# Substitutions in a nanobody modelled against an ArnR1-like winged helix protein

The starting design was a nanobody of 117 residues, directed at an ArnR1-like winged helix-turn-helix domain-containing protein from Candidatus Thermoplasmatota. Every structure and every verdict on binding below was computed, not measured.

Target sequence, possibly one domain of the protein: MKKKRSKSRVVFDVLSIIAQEDKCTVSIILRRANVSYSVFKEIEENLKKKNLIEVKTNGGKSIYKITKDGKEFLKEWRKFKRLMELYGLEP

Starting nanobody: QVQLQESGGGLVQPGGSLRLSCAASGSISSMDALGWYRQAPGKQRELVAAISSDDGAAYADSVKGRFTISRDNAKNTVYLQMNSLKPEDTAVYYCTALNDEELSLYWGQGTQVTVSS

Predicted structure:
């Protein structure tokens, strides 16, 4: 099957899942975003570099949380996407 | 890092026109979307116009038919043509650029538009 989402849509989905989940683990992200571990680790590195997420290890498990900057970025990203979708456009 | 600088704001009478320009320090052709936000006193910022990498344009209902977003990639400039201006269009207007790959949203410093008699 051909890839059903663009690279940017996958990143958007990952960030959105992290924003939604109270205790967001790697397994939740892989399942809900439908991404491989290797793809996720690449996305994780970029999101951390931009300070859009933070990762906290507790008892050997990593818990992912969206930062204030990540929430603001996601909010504005959605405004662009939604406005353009009303006109049948993709950004 | 891309820097954005708006110009062309000012005082205009109701029914008048203004053209805003936004000069970018880097290439705008690589951006997934470019847009204009506005913020009136005491209100939240509103995305009023957006243009895609394929030059498709979208507008908020409040400005549809009166505002036109465009860009000139050779000049690294985004424009907002504002016609039939109303007092409720009074706001600071911000140019924005979205790069999905770099996970970056860039903002200009804003230019004041005042529509008053």
């Amino acid at each position: 099957m051909k890839k059903k989402r663009s690279k940017s849509r996958v990143v958007f989905d990952v960030l959105s899942i992290i924003a939604q989940e109270d205790k967001c683990t790697v397994s939740i992200i892989l399942r809900r975003a439908n991404v491989s571990y290797s793809v996720f680790k690449e996305i994780e590195e970029n999101l951390k570099k931009k300070n859009l997420i933070e990762v906290k290890t507790n008892g050997g498990k990593s818990i992912y949380k969206i930062t204030k900057d990540g929430k603001e970025f996601l909010k504005e990203w959605r405004k662009f996407k939604r406005l353009m979708e009303l006109y049948g456009l993709e950004p | 890092q891309v820097q954005l600088q708006e110009s062309g704001g000012g005082l205009v009478q109701p029914g008048g026109s203004l053209r805003l320009s936004c000069a970018a320090s880097g290439s705008i052709s690589s951006m997934d979307a470019l847009g204009w936000y506005r913020q009136a006193p005491g209100k939240q910022r509103e995305l009023v116009a957006a243009i895609s990498s394929d030059d498709g344009a979208a507008y908020a209902d409040s400005v549809k038919g009166r505002f036109t977003i465009s860009r000139d990639n050779a000049k690294n400039t985004v424009y907002l043509q504002m016609n039939s201006l109303k007092p409720e269009d009074t706001a600071v207007y911000y140019c924005t650029a979205l790069n999905d790959e770099e996970l970056s949203l860039y903002w200009g410093q804003g230019t004041q538009v005042t529509v008053s008699s």

Residues are numbered sequentially along each chain, not by an antibody scheme.

The nanobody lay against a largely helical surface. Its framework residues Tyr37 and Leu47, with Ala33 of CDR1 and Ala50 of CDR2, gathered around the target's Phe80, while Ala58 and Tyr59 met the target's Tyr87. In CDR3, Leu98, Leu103 and Leu105 all touched the target's Phe73, and Asp100 formed a salt bridge with the target's Lys81.

Each step altered the nanobody and was compared with the baseline, the best design so far, which only a predicted improvement could replace.

## Step 1: tyrosine 59 to phenylalanine, leucine 103 to phenylalanine

When these substitutions were introduced, predicted binding was weakened. In CDR2, Phe59 kept the backbone hydrogen bond to the target's Tyr87 but no longer packed against it. In CDR3, Leu103 had nestled among the target's Asn46, Leu47, Leu52, Phe73 and Trp77, whereas Phe103 lay against Val11 and Lys50. The rigid ring may have fitted that pocket poorly, though either substitution could have contributed.

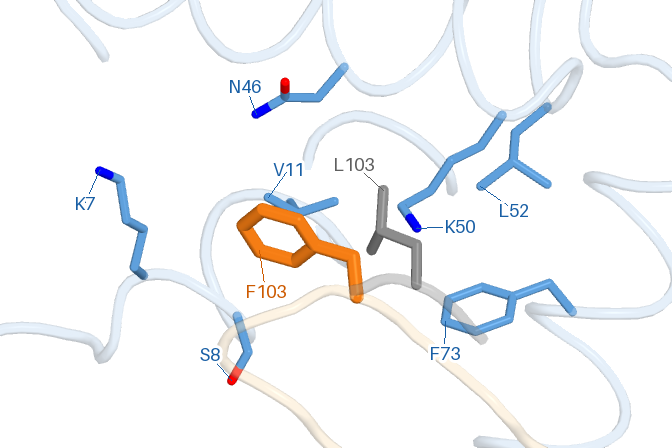
Leucine 103 to phenylalanine near the target's Val11, Lys50 and Phe73, with the old side chain gray, the new one orange and target residues blue. These views use one predicted model apiece and draw its polar contacts as dashes; the text goes by what most predictions agree on, which may be fewer bonds.

## Step 2: serine 52 to asparagine, aspartate 100 to tyrosine

With this pair introduced, the computed affinity rose, and the variant became the baseline. In CDR2, Ser52 had only grazed the target, but the longer Asn52 reached its Met84 and hydrogen-bonded to its Glu90 backbone. Tyr100 gave up aspartate's salt bridge and its hydrogen bonds to the target's Ser8 and Trp77, yet still lay against those two residues and added Pro91. New packing may have outweighed the lost polar bonds, but neither substitution was tested alone.

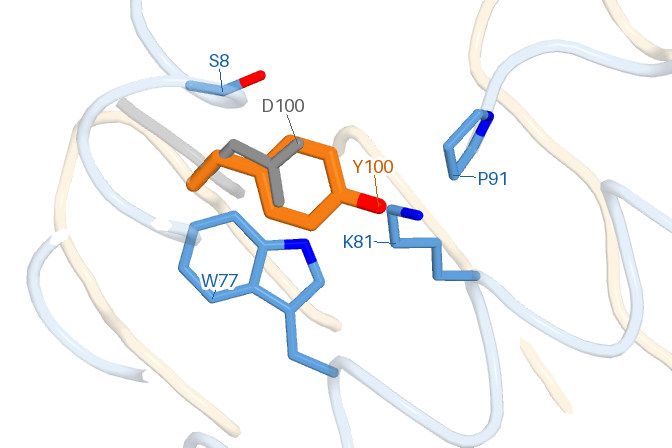
Aspartate 100 to tyrosine among the target's Ser8, Trp77, Lys81 and Pro91.

## Step 3: glycine 56 to phenylalanine, alanine 57 to glutamate, leucine 103 to phenylalanine

This variant showed a large loss of predicted affinity. In CDR2, Phe56 gained packing on the target's Leu89 and Glu57 stayed marginal, while the neighboring Tyr59 lost its packing on the target's Tyr87. Phe103 again reached the target's Val11 and left Phe73. The repetition cast suspicion on the ring at 103, although replacing a flexible glycine could also have strained CDR2.

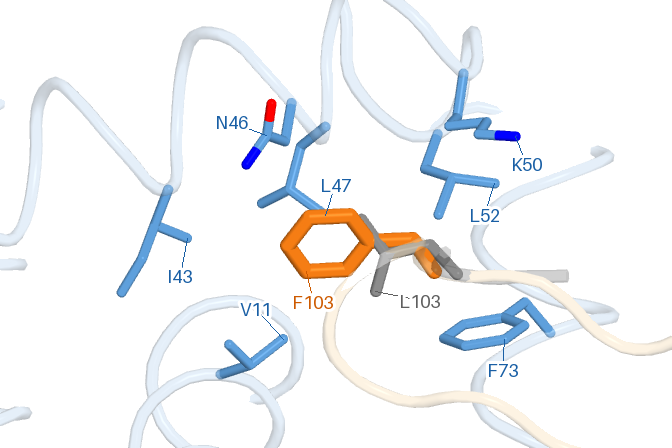
Leucine 103 to phenylalanine beside the target's Val11, Leu47, Leu52 and Phe73.

## Step 4: leucine 105 to isoleucine

For this substitution, modelled binding was steady, and leucine was retained. Both isomers packed on the target's Phe73 and Glu76, suggesting that this CDR3 position was indifferent to where the side chain branched.

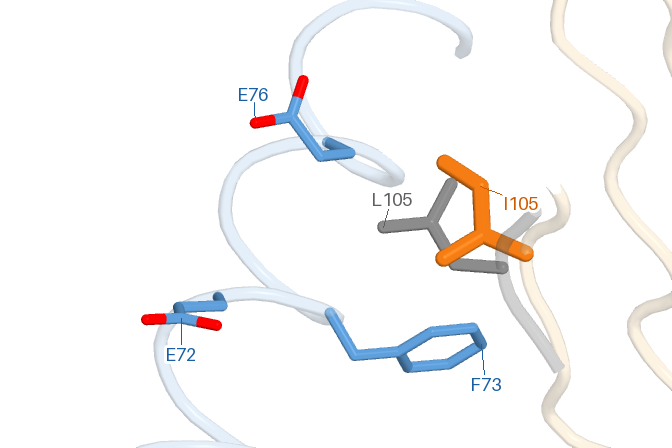
Leucine 105 to isoleucine near the target's Glu72, Phe73 and Glu76.

## Step 5: alanine 33 to tyrosine

Applied to the baseline, this substitution was predicted to favor binding, and it was carried forward. Alanine had reached only the target's Phe80. Tyrosine extended from CDR1 across both Phe80 and Met84 and hydrogen-bonded to Glu90, while the nanobody's Asn52 lost its own bond to that residue. Elsewhere, Leu98 gained contact with the target's Phe80, and Leu105 and Trp107 with its Glu72. The ring probably covered hydrophobic surface that a methyl group had left open.

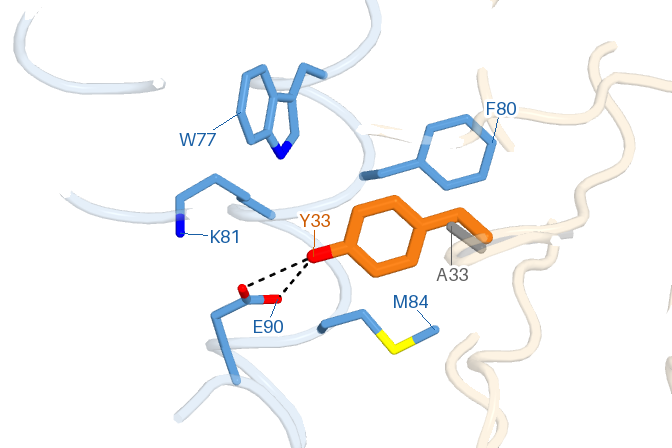
Alanine 33 to tyrosine beside the target's Phe80, Met84 and Glu90.

## Step 6: alanine 58 to valine, tyrosine 59 to isoleucine, leucine 98 to valine

When these three were introduced, predicted binding was greatly weakened, and no reliable binding arrangement emerged. In the baseline, Ala58 had fitted against the target's Leu83, Met84 and Tyr87, Tyr59 against Tyr87, and Leu98 against Phe73, Glu76, Trp77 and Phe80. Side chains that branch close to the backbone may have suited these sites badly, but the cause could not be located.

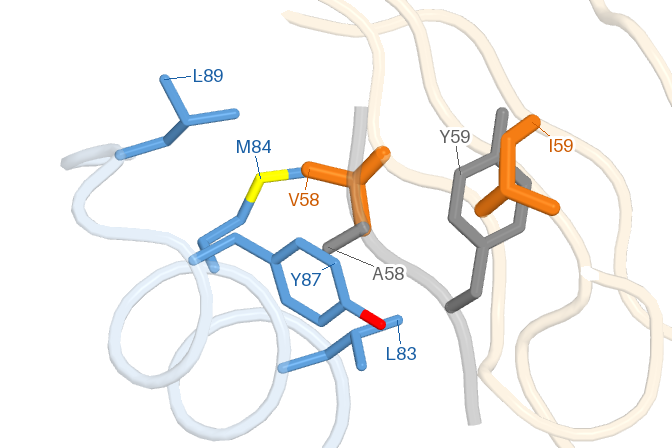
Alanine 58 to valine and tyrosine 59 to isoleucine near the target's Leu83, Met84 and Tyr87.

## Step 7: aspartate 32 to serine, glutamate 101 to aspartate, glutamate 102 to leucine

With these introduced, the computed affinity rose, and all three entered the baseline. Position 32 in CDR1 had no consistent target contact before or after. In CDR3, Asp101 came just within reach of the target's Ser8, and Leu102 brushed Lys50 as glutamate had. The nanobody shed two negative charges, but the contacts did not explain the gain.

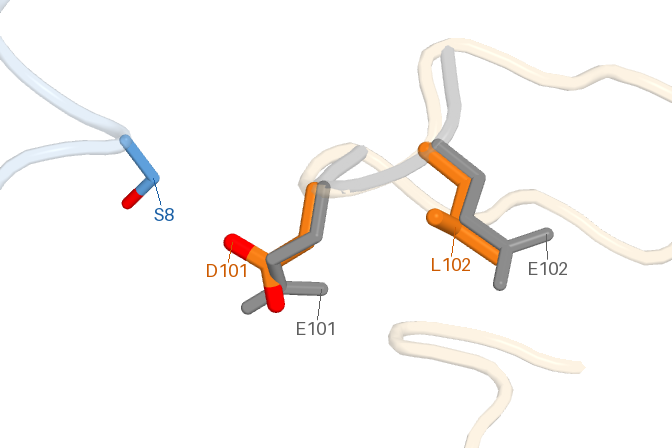
Glutamate 101 to aspartate and glutamate 102 to leucine, with the target's Ser8.

## Step 8: alanine 50 to phenylalanine

This variant suffered a large loss of predicted affinity and could not be placed on the target with confidence. Ala50 had sat directly against the target's Phe80, where there was probably no room for another ring. Being hydrophobic did not appear to make up for being too large.

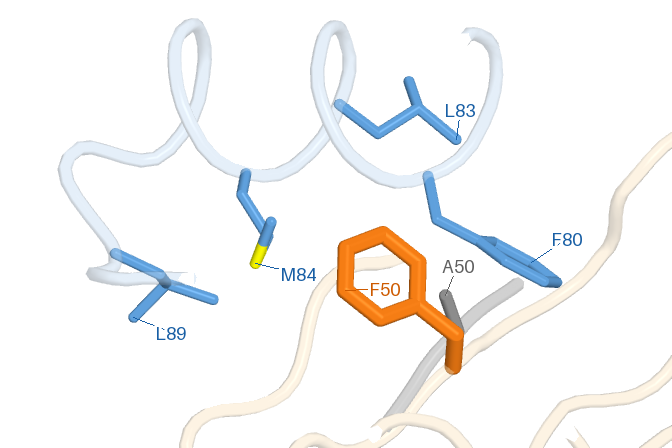
Alanine 50 to phenylalanine near the target's Phe80, Leu83 and Met84.

## Step 9: alanine 50 to serine, glycine 56 to serine, leucine 105 to arginine

For this combination, expected binding was far lower, again without a dependable model of the complex. Serine put a hydroxyl where Ala50 had met the target's Phe80, and arginine put a charge where Leu105 had covered the target's Glu72, Phe73 and Glu76. Nearby glutamates might seem to invite arginine, but burying polar groups against aromatic rings can be costly. The loss of the peripheral Gly56 could also have mattered.

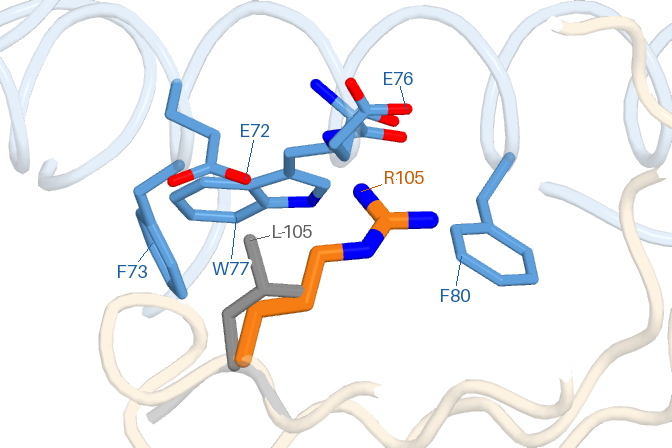
Leucine 105 to arginine near the target's Glu72, Phe73 and Glu76, with the variant laid onto the earlier design's pose.

## Step 10: leucine 98 to isoleucine

Applied to the baseline, this substitution was predicted to disfavor binding. Ile98 kept the target's Phe73, Trp77 and Phe80 but lost Glu76. Since the isomers are alike in size and hydrophobicity, shape probably mattered more here than at position 105.

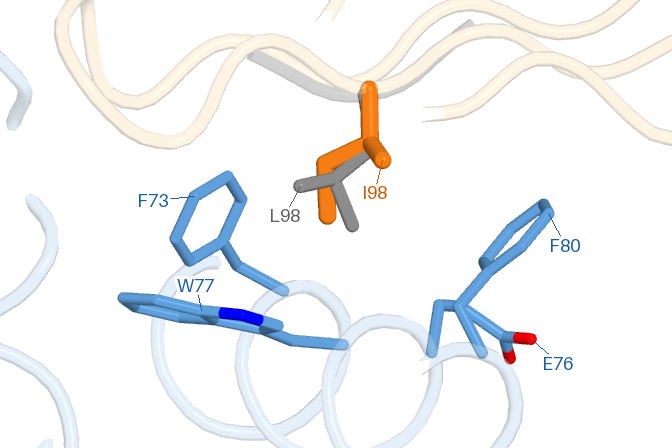
Leucine 98 to isoleucine among the target's Phe73, Glu76, Trp77 and Phe80.

## Step 11: leucine 98 to lysine, tyrosine 100 to asparagine

When this pair was introduced, modelled binding was sharply weakened. Lys98 kept the target's Phe73 and Trp77 but lost Phe80 and Glu76, forming no salt bridge in exchange. Asn100 retained Trp77 but not Ser8, and the nanobody's Tyr33 lost its bond to the target's Glu90. A charge beside aromatic rings and thinner packing were both plausible causes.

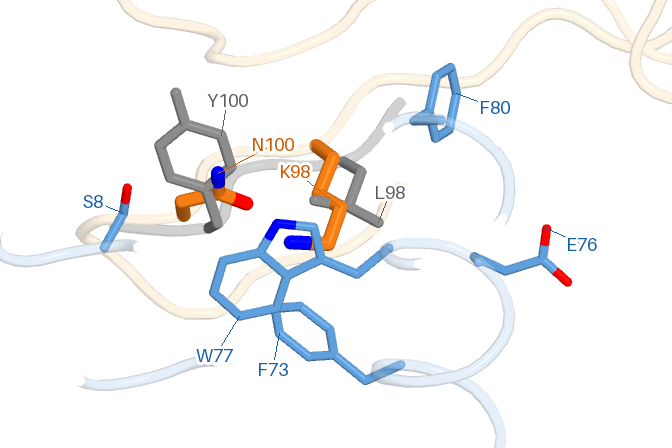
Leucine 98 to lysine and tyrosine 100 to asparagine near the target's Ser8, Phe73, Trp77 and Phe80.

## Step 12: tyrosine 33 to proline, aspartate 101 to tyrosine, leucine 105 to proline

With these introduced, the computed affinity fell steeply. Pro33 touched the target's Phe80 and Pro91 but lost Met84 and Glu90. Pro105 kept only the target's Glu76, and Tyr101 merely skimmed Lys50. Unaltered CDR3 residues suffered too: Tyr100 left the target's Ser8 and Trp77 for Lys7, and Leu103 left Phe73. Proline restricts the backbone and may have reshaped the loops.

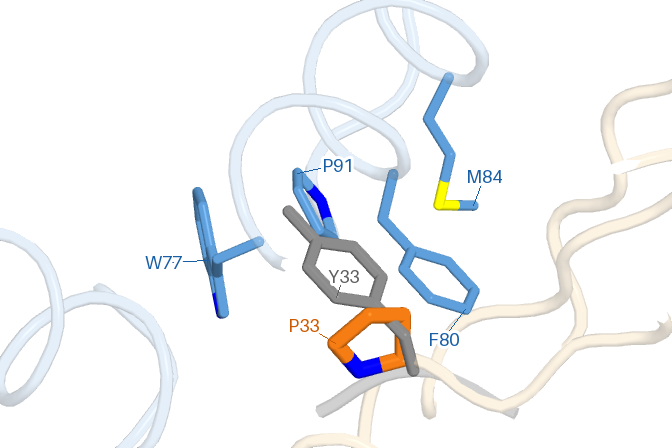
Tyrosine 33 to proline near the target's Phe80, Met84 and Pro91, with the old binder laid onto the new pose.

## Step 13: tyrosine 33 to phenylalanine, leucine 98 to isoleucine, leucine 102 to glutamate

This variant showed a loss of predicted affinity. Phe33 kept the target's Phe80 and Met84 and added Pro91, but had no hydroxyl to bond with Glu90. Glu102 made a backbone hydrogen bond to the target's Lys50. Ile98 again lost the target's Glu76 and, given its effect alone, could have accounted for the decline.

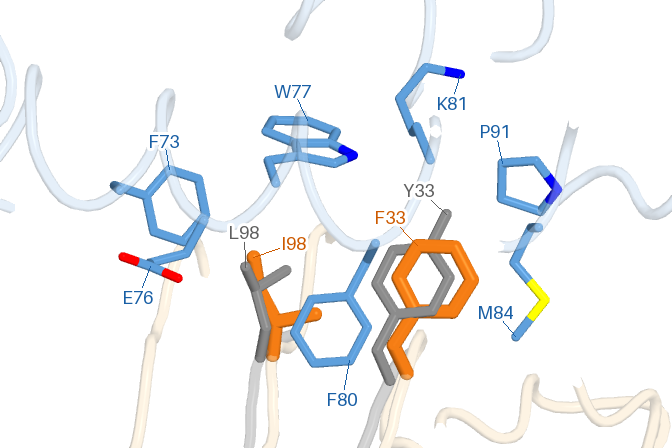
Tyrosine 33 to phenylalanine and leucine 98 to isoleucine near the target's Glu76, Phe80, Met84 and Pro91.

## Step 14: tyrosine 33 to phenylalanine, alanine 57 to methionine, leucine 102 to glutamate

For this combination, predicted binding was steady, so the baseline stood. Phe33 packed as in the previous step, Met57 and Glu102 hardly met the target, and the nanobody's Asn52 regained its bond to the target's Glu90 backbone. The result suggested that the ring at 33 mattered more than its hydroxyl, and pointed further to Ile98 as the earlier liability.

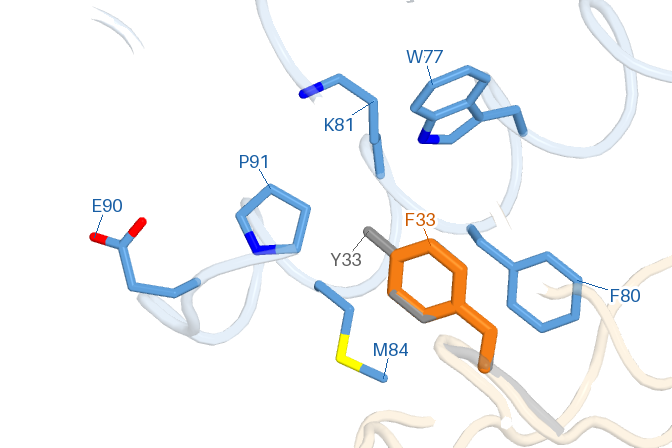
Tyrosine 33 to phenylalanine beside the target's Phe80, Met84, Glu90 and Pro91.

## Step 15: tyrosine 59 to phenylalanine

Applied alone, this substitution was computed to be neutral for binding and was not adopted. Phe59 preserved both the packing and the hydrogen bond with the target's Tyr87, as a bond made through the backbone needs no hydroxyl. Although the baseline had since changed, this made Phe103 the likelier cause of the loss in step 1.

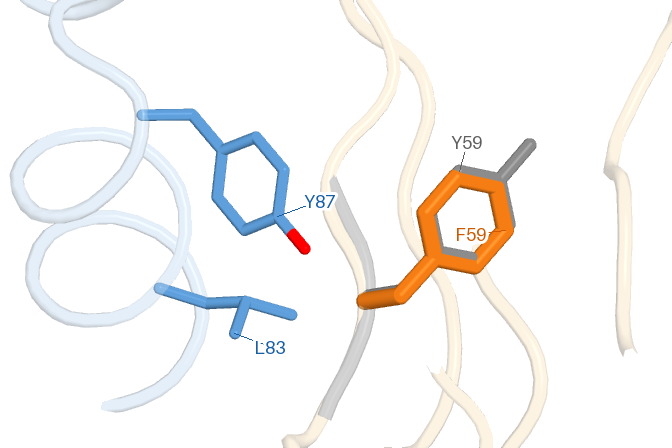
Tyrosine 59 to phenylalanine near the target's Leu83 and Tyr87.

## Step 16: tyrosine 33 to histidine

When histidine was introduced, predicted binding was greatly weakened. His33 touched the target's Phe80, Met84 and Pro91 and lacked the Glu90 bond, just as Phe33 had, so its own contacts did not explain the difference. The smaller, more polar ring may have covered this hydrophobic patch less well. The nanobody's Leu98 also lost the target's Phe80.

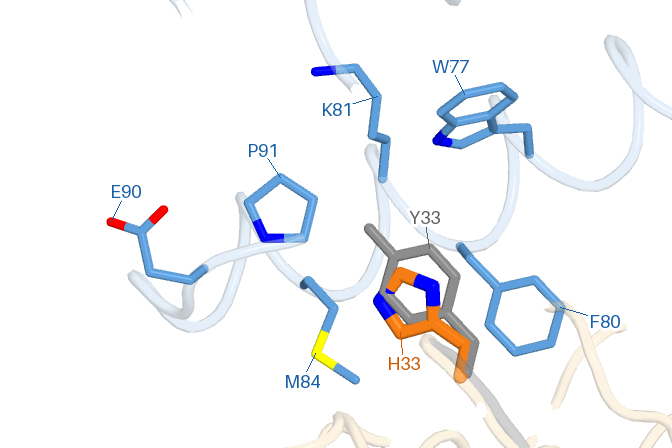
Tyrosine 33 to histidine beside the target's Phe80, Met84, Glu90 and Pro91.

## Step 17: tyrosine 33 to tryptophan, alanine 57 to aspartate

With this pair introduced, the modelled affinity fell. Trp33 spread over the target's Trp77, Phe80, Lys81, Met84 and Pro91 but made no bond to Glu90, and the nanobody's Ala58 lost the target's Met84. Asp57 remained at the fringe. The larger ring may have crowded the interface despite its wider reach, though the new charge could also have been responsible.

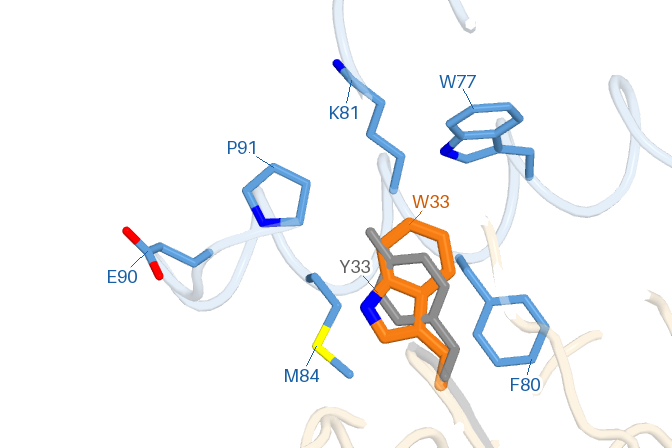
Tyrosine 33 to tryptophan among the target's Trp77, Phe80, Lys81, Met84 and Pro91.

## Step 18: tyrosine 33 to serine, leucine 34 to asparagine, threonine 96 to serine

This variant showed a large loss of predicted affinity. Ser33 kept only the target's Phe80, and Ser96 in CDR3, lacking threonine's methyl group, scarcely reached that ring. Position 34 had little target contact either way, but this leucine usually faces the nanobody's core, where asparagine could be disruptive. Thinner packing and a disturbed fold were both possible explanations.

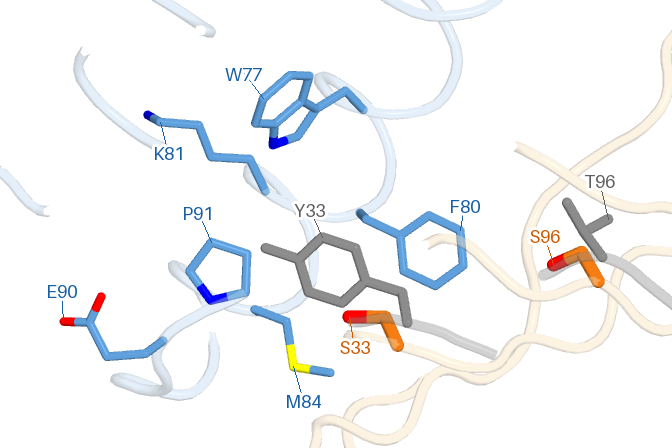
Tyrosine 33 to serine and threonine 96 to serine near the target's Phe80 and Met84.

## Step 19: tyrosine 33 to tryptophan, leucine 34 to methionine, tyrosine 100 to phenylalanine

For this combination, computed binding was far lower. Trp33 again spread widely without bonding to the target's Glu90, Met34 stayed marginal, and Phe100 kept the target's Ser8 and Trp77 while adding Pro91. Meanwhile, the nanobody's Tyr37 and Leu98 lost packing on the target's Glu76, and Leu98 also left Phe80. Tryptophan may have displaced these central contacts, but its effect was never isolated.

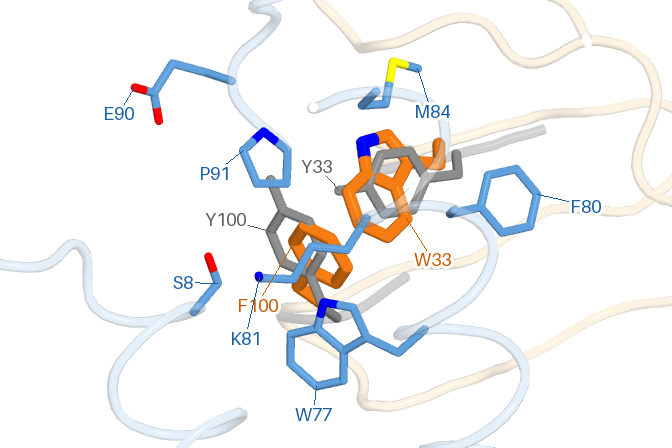
Tyrosine 33 to tryptophan and tyrosine 100 to phenylalanine near the target's Ser8, Trp77, Phe80 and Pro91.

## The resulting design and what the target favors

The best design was the baseline reached in step 7, carrying Ser32, Tyr33, Asn52, Tyr100, Asp101 and Leu102. It was predicted to bind far better than the starting nanobody, with a confidently modelled interface.

Final nanobody: QVQLQESGGGLVQPGGSLRLSCAASGSISSMSYLGWYRQAPGKQRELVAAINSDDGAAYADSVKGRFTISRDNAKNTVYLQMNSLKPEDTAVYYCTALNYDLLSLYWGQGTQVTVSS

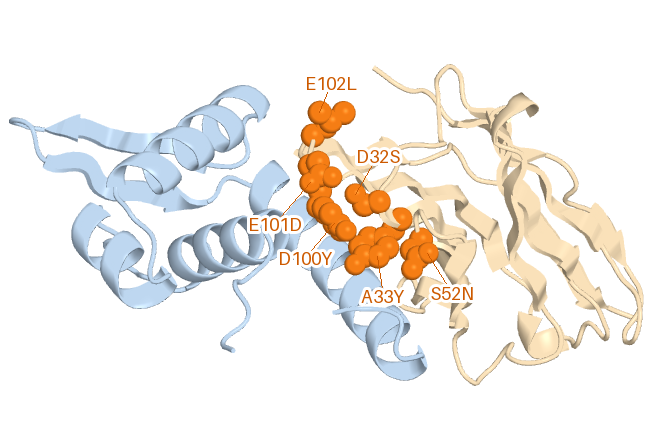
The final complex, with the target pale blue, the binder pale orange and side chains that differ from the start as orange spheres.

The predictions favored close, mostly nonpolar coverage of the target's Phe73, Trp77, Phe80, Met84 and Tyr87. Around Phe80, they favored a small residue at nanobody position 50 and a six-membered aromatic ring at 33, where tyrosine gave the only gain traced to a single substitution. Tyr37, Leu47 and Trp107 supplied framework contacts and were never varied.

In CDR3, the predictions favored leucine at 98 and probably at 103, with leucine or isoleucine at 105. Tyr100 against the target's Trp77 and Asn52 against its Met84 were supported as a pair. Either tyrosine or phenylalanine served at 59, against the target's Tyr87.

The predictions argued most directly against phenylalanine at 50, histidine at 33 and isoleucine at 98. With less certainty, because other substitutions accompanied them, they also disfavored tryptophan at 33, phenylalanine at 103, charges at 98 or 105, and proline at 33 or 105. Overall, they favored side chains that fitted the available space over those that simply touched more of the target.